Mutating a minibinder against a glyoxalase-like protein

The starting design is a 64-residue minibinder of three helices, and its target is a glyoxalase-like domain-containing protein from Betaproteobacteria.

Starting design: RPVTLEDIQNAKSLEEAEALMDEFEEVIKEVAKELGLSEEDLASNLKLLKQFVRVTSKVRLAAQ

Target: MSKLRAGTVLYAVDIERVAAFYAGVLDMDIGHAEAHYIVLNTPGYELVIQRVPEQIAATIVVDTPPRPRENTAIKPVFFVASLVNARTVAACLGGLLPDTEWRFGDFTVCDGIDPEGNVVQFRAVAR

Here is the predicted structure of the unmutated complex.
Amino acid sequence: MSKLRAGTVLYAVDIERVAAFYAGVLDMDIGHAEAHYIVLNTPGYELVIQRVPEQIAATIVVDTPPRPRENTAIKPVFFVASLVNARTVAACLGGLLPDTEWRFGDFTVCDGIDPEGNVVQFRAVAR
Amino acid sequence: RPVTLEDIQNAKSLEEAEALMDEFEEVIKEVAKELGLSEEDLASNLKLLKQFVRVTSKVRLAAQ
Repeated sequence: MSKLRAGTVLYAVDIERVAAFYAGVLDMDIGHAEAHYIVLNTPGYELVIQRVPEQIAATIVVDTPPRPRENTAIKPVFFVASLVNARTVAACLGGLLPDTEWRFGDFTVCDGIDPEGNVVQFRAVAR
Repeated sequence: RPVTLEDIQNAKSLEEAEALMDEFEEVIKEVAKELGLSEEDLASNLKLLKQFVRVTSKVRLAAQ
């Protein structure tokens, strides 16, 4: 009887700013914070915001406002109580949830971007 | 001008960071009010963000 667990490591140049976006937008607790990484979690799932090594960070351009990253193979999916609330908080924290939404099963979904341009899908129960 | 997350990240003490976070919370509530959202609807988001700011500010200031 194993409990299923999952997690994601997300690389960032500014881990405090990126983690603040997820802490404010998602229903996740801060589990741990250090100079090189910050852990957010909820039962069964862990999101680690990991600092990019210095030599790689020097080659990364992060736009203000952020521009969506291209050519990525993975799009994380998170569930929120309200897309309207998430959109409001995201804008204050340097990200963007556009007004474009669509239906996927029982959910209304929106593809947004975090402060460093990572594309992330947000889902709320429809109606 | 309205307080930003960058202002909080530049705080010189935990007391200053928490005071700036209280001001930032009011900025978020004002934006929500202008959009017709209730403060009650954002309570969970703001609680988690405030705890995040407290924890990360302690780590940052300890390194100085």

The binder's third helix makes most of the contact, with its Phe52 settled among the target's Glu16, Ala19, Ala20, Ala23, Ile30 and Ile38. The second helix and the following loop lie along the target helix running from Val84 to Leu93, while the first helix meets the target's Glu16, Arg17 and Ala20. All structures and outcomes here are computed predictions, untested by experiment. Each round mutates the running best, which at first is the starting design.

Round 1 makes L37P in the binder's loop, where leucine touches the target's Val84 and Thr88. Would this hurt the binder's grip?

Result: No, the predicted grip improves, and L37P is kept. Proline holds both contacts and also reaches the target's Asn85. A more compact residue probably lets the loop sit better against this helix.

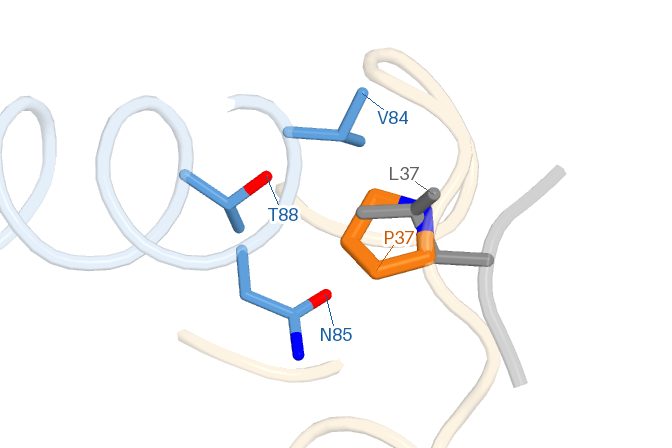
L37P beside the target's Val84, Asn85 and Thr88, with the old side chain gray, the new one orange and target residues blue. In every panel, a dashed line is a polar contact in that particular model; some don't hold up in repeat predictions, and the text doesn't count them.

Round 2 makes F24M in the second helix, where phenylalanine rests against the target's Cys92 and Leu93. Where does the variant land relative to the running best?

Result: Below it in predicted binding, so Phe24 stays. Methionine only grazes the same residues, suggesting that a slender, flexible chain covers this nonpolar patch less well than a ring.

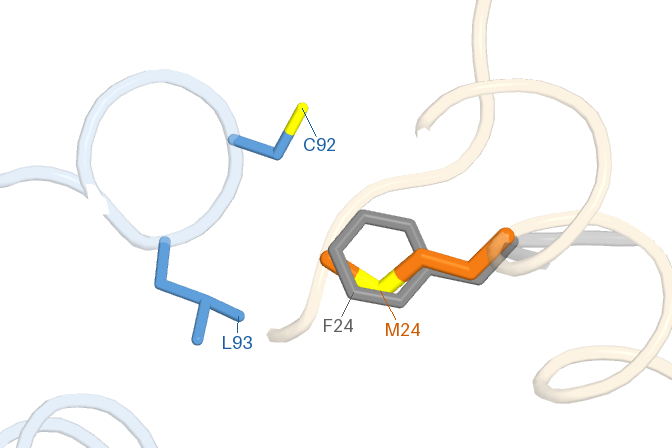
F24M beside the target's Cys92 and Leu93.

Round 3 makes V55Y in the third helix, where valine touches Ile30 on a target strand. Does the binder become less sticky?

Result: No, it is predicted to be about equally sticky, and Val55 stays. Tyrosine keeps Ile30 and adds the target's His32 and Ala33, but the binder's Val59 loses the target's Glu34. These changes may offset each other.

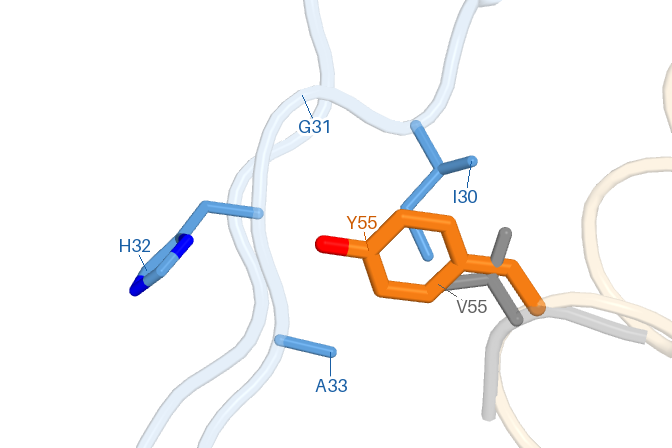
V55Y with the target's Ile30, Gly31, His32 and Ala33.

Round 4 makes L49N in the third helix, where leucine leans on the target's Leu93. Would this be a gain or a loss for binding?

Result: A large predicted loss, so Leu49 stays. The variant cannot be placed reliably on the target, leaving its contacts unknown. Burying a polar amide against a nonpolar surface is probably costly, since it sheds water without finding new hydrogen bonds.

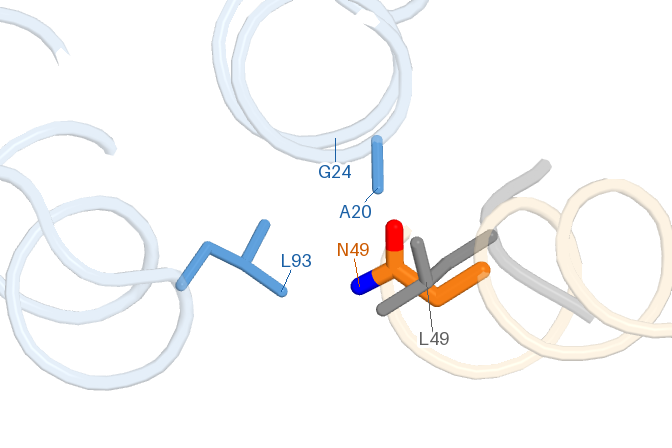
L49N with the target's Ala20, Gly24 and Leu93.

Round 5 makes N45L in the third helix. The asparagine hydrogen-bonds to the target's Asp27 and Gly24 backbone, and touches its Val89. Would leucine hurt the grip?

Result: Yes, predicted binding weakens sharply, and Asn45 stays. No dependable bound arrangement emerges. Leucine is similar in size, but its side chain cannot hydrogen-bond, which likely leaves the target's polar groups unsatisfied.

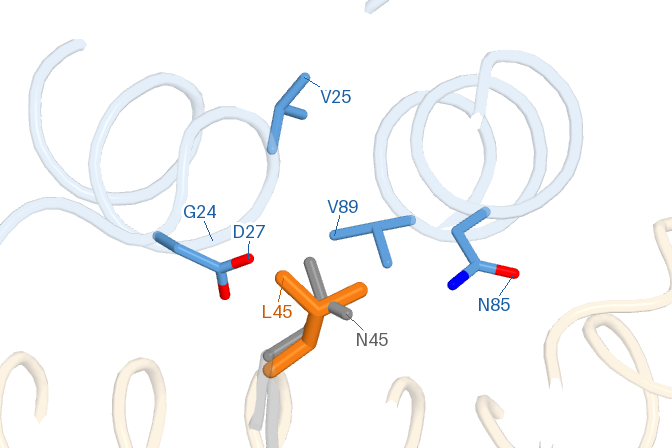
N45L laid onto the earlier design's pose, with the target's Gly24, Val25, Asp27, Asn85 and Val89.

Round 6 makes N45F, putting a ring in place of the same link to the target's Gly24, Asp27 and Val89. Where does this land relative to the running best?

Result: Far below it in the prediction, and the mutation is dropped. The binder's placement is again uncertain. Two different nonpolar replacements fare badly, which suggests that hydrogen bonding is what matters here.

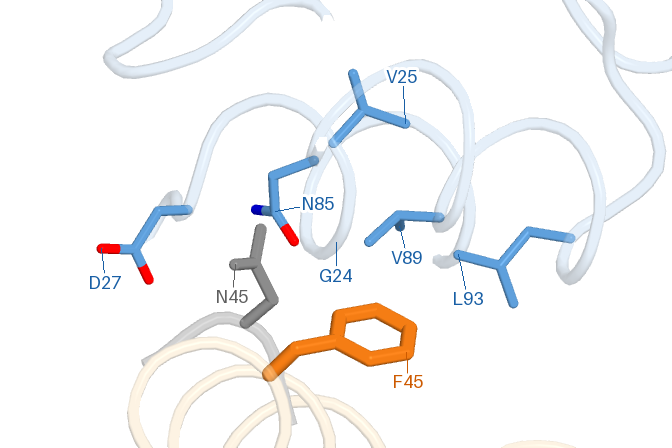
N45F with the target's Gly24, Val25, Asp27, Asn85, Val89 and Leu93.

Round 7 makes I28T in the second helix, where isoleucine meets the target's Cys92. Does the binder become less sticky?

Result: Yes, it is predicted to be far less sticky, so Ile28 stays. The modelled complex is too uncertain to show contacts. Threonine is smaller and more polar, and presumably covers the cysteine poorly.

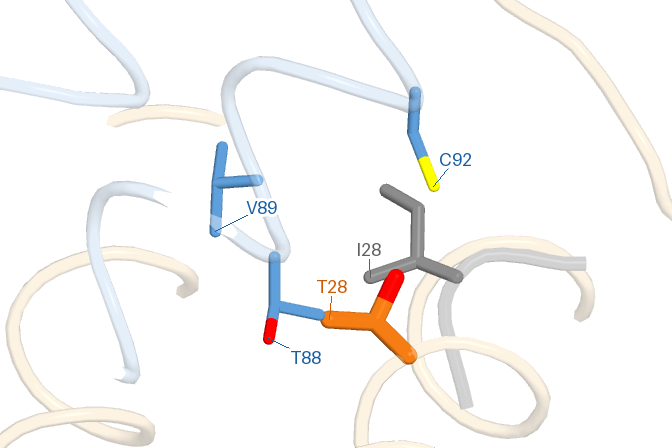
I28T near the target's Thr88, Val89 and Cys92.

Round 8 makes F24Y, adding a hydroxyl to the ring that lies against the target's Cys92 and Leu93. Is that a gain or a loss?

Result: A large predicted loss, and Phe24 stays. Tyrosine still touches Leu93 and hydrogen-bonds to the Cys92 backbone, so the contacts alone do not explain the drop. Taken with methionine, it suggests a site suited to a plain nonpolar ring, where a new hydrogen bond cannot repay a disturbed fit.

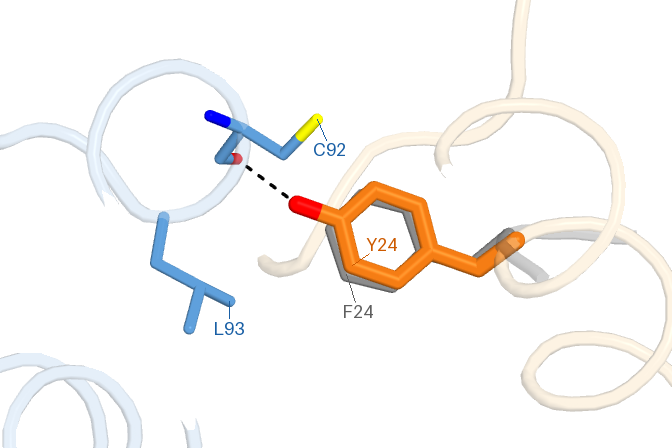
F24Y beside the target's Cys92 and Leu93.

Round 9 makes Q51K in the third helix, where glutamine has no lasting contact with the target. Would lysine hurt the grip?

Result: No, it improves predicted binding, and Q51K is kept. Lysine forms a salt bridge with the target's Asp29 and lies against its Ile30, while the binder's Leu48 also reaches Asp29. Lysine seems to suit both neighbors, offering a positive tip to the acid and a hydrocarbon stem to the isoleucine.

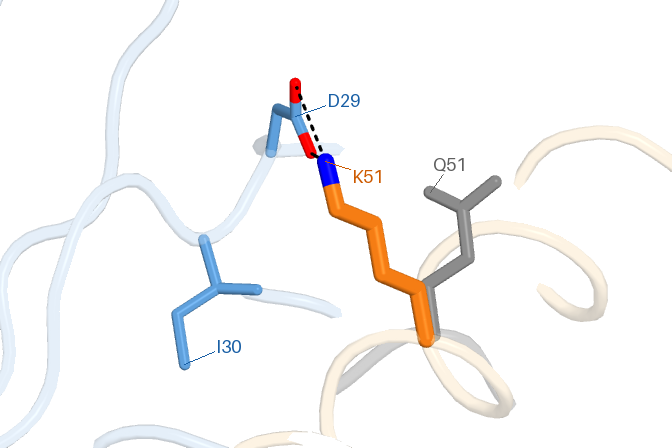
Q51K with the target's Asp29 and Ile30.

Round 10 makes P37A in the loop, where proline now touches the target's Val84 and Thr88. Where does this land relative to the running best?

Result: Far above it in predicted binding, and Ala37 is carried forward. Alanine touches the target's Val84 and Asn85. The binder's Val31 gains the target's Thr88, its Leu35 gains the target's Arg87, and its Asn45 shifts its packing from the target's Val89 to Asp27. A small residue without proline's rigidity may let the neighboring helices settle more snugly.

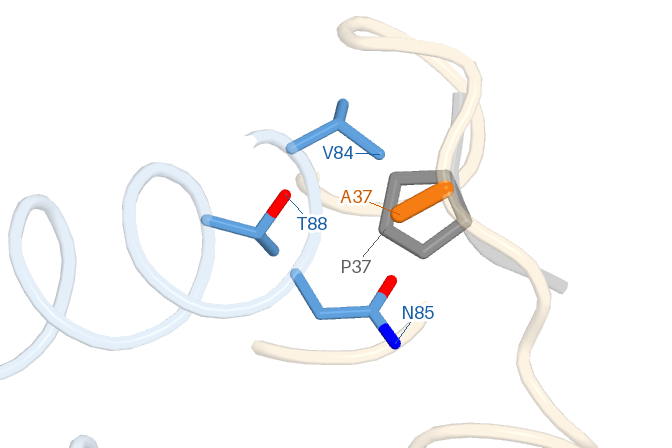
P37A beside the target's Val84, Asn85 and Thr88.

Round 11 combines V31M, L35W and K51Y. In the second helix, Val31 touches the target's Thr88 and Cys92, and Leu35 the target's Arg87 and Thr88. The binder's Lys51 pairs with the target's Asp29 and touches its Ile30. Does the binder become less sticky?

Result: Yes, it is predicted to be less sticky, and none is kept. Met31 retains valine's partners, and Trp35 adds the target's Ala91. Tyr51 keeps Ile30 but lacks the salt bridge, and the binder's Phe52 loses the target's Glu16. The missing charge pair is a plausible cause, though the mutations' effects cannot be separated here.

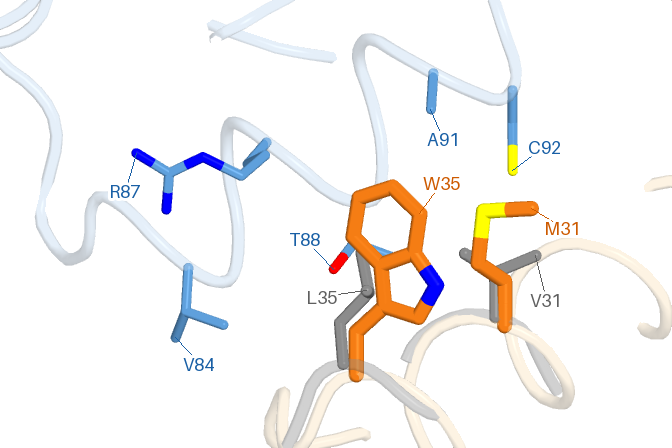
L35W and V31M with the target's Val84, Arg87, Thr88, Ala91 and Cys92.

Round 12 combines Q9M, A37L and T56K. Gln9 in the first helix and Thr56 in the third both touch the target's Glu16, the threonine with a hydrogen bond, while Ala37 meets the target's Val84 and Asn85. Would the set be a gain or a loss?

Result: A large predicted loss, and the set is dropped. No trustworthy placement is available to show why. Renewed bulk in the loop would fit the earlier rounds, but either mutation near Glu16 could also be responsible.

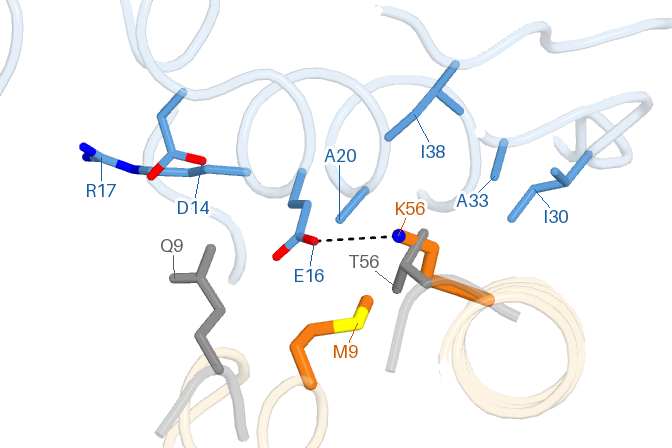
T56K and Q9M with the target's Asp14, Glu16, Arg17, Ala20, Ile30, Ala33 and Ile38.

Round 13 combines L5F, L48S and V55R. Leu5 in the first helix touches the target's Arg17 and Ala20. In the third, Leu48 lies along the target's Asp27, Met28 and Asp29, and Val55 meets the target's Ile30. Would these mutations hurt the grip?

Result: No, predicted binding improves, and all three are kept. Phe5 extends its reach to the target's Glu16 and Leu93, Ser48 hydrogen-bonds to Asp27, and Arg55 keeps Ile30 while hydrogen-bonding to the target's Gly31 backbone. The binder's Asn45 trades a backbone hydrogen bond with Asp27 for one to the target's Val25 backbone. Fuller packing and better polar pairing may both help, but no single mutation can take the credit.

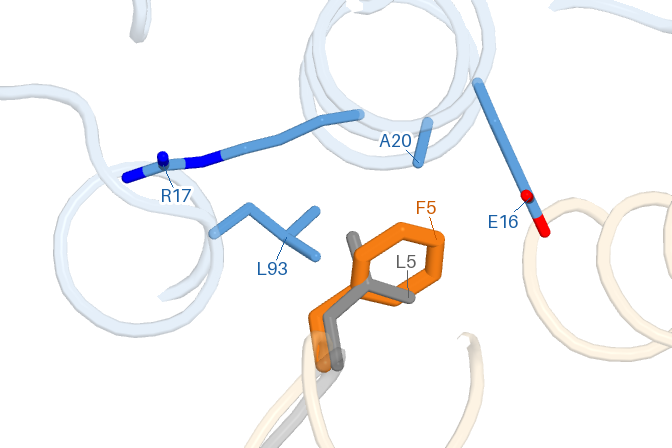
L5F with the target's Glu16, Arg17, Ala20 and Leu93.

Round 14 makes V31M alone, where valine touches the target's Thr88 and Cys92. Where does it land relative to the running best?

Result: About on par in predicted binding, so Val31 stays. Methionine meets the same residues, and its length apparently adds little. This points toward L35W or K51Y as the trouble in round 11, although the surrounding design has since changed.

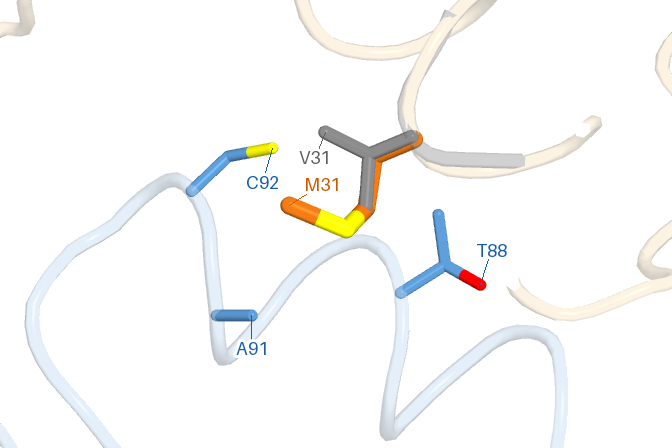
V31M near the target's Thr88, Ala91 and Cys92.

Round 15 makes L42F in the third helix, where leucine rests on the target's Asn85. Does the binder become less sticky?

Result: No, predicted stickiness is about equal, and Leu42 stays. Phenylalanine also rests on Asn85, and the binder's Asp41 gains a backbone hydrogen bond to that residue. The ring finds no new partner, which may be why it brings no clear benefit.

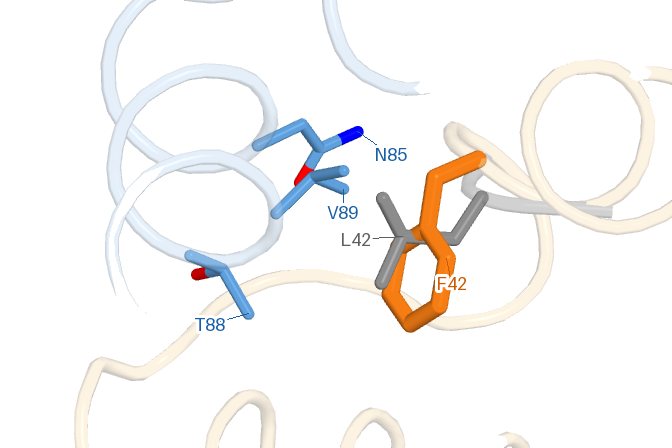
L42F near the target's Asn85, Thr88 and Val89.

Round 16 makes S38L in the loop, where serine only brushes the target's Asn85. Would this be a gain or a loss?

Result: Neither, as predicted binding stays about level, and Ser38 remains. Leucine likewise skims Asn85, and the backbone hydrogen bond from the binder's Asp41 appears here too. This side chain probably sits too far out to matter much.

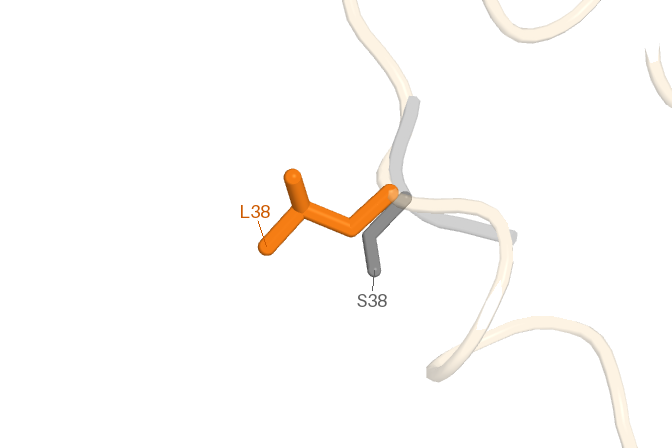
S38L, with no target residue close enough to be drawn.

The best design overall comes from round 13. It differs from the start by L5F, L37A, L48S, Q51K and V55R, and ranks far above it in predicted binding, with a confidently modelled interface.

Final design: RPVTFEDIQNAKSLEEAEALMDEFEEVIKEVAKELGASEEDLASNLKSLKKFVRRTSKVRLAAQ

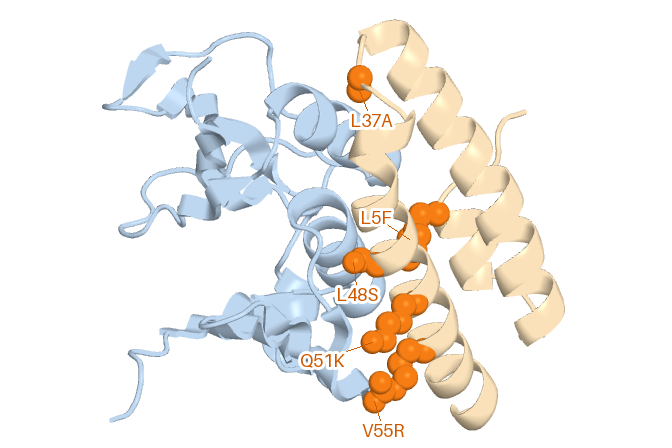
The final complex, with the target pale blue, the binder pale orange and side chains that differ from the start as orange spheres.

Against this target, the predictions favor nonpolar side chains around its Cys92 and Leu93, supplied by the binder's Phe24, Ile28 and Leu49. The binder's Phe52 sits centrally in the interface, though no round tests it. Along the target's Gly24 to Gly31, they favor polar partners: asparagine at binder position 45, lysine at 51 and, as a set with Phe5, serine at 48 and arginine at 55. Loop position 37 does best with a small alanine, while extra bulk at 31, 38 or 42 brings no clear gain. The predictions argue against polar residues at binder positions 28 and 49, nonpolar ones at 45, and even conservative replacements for Phe24.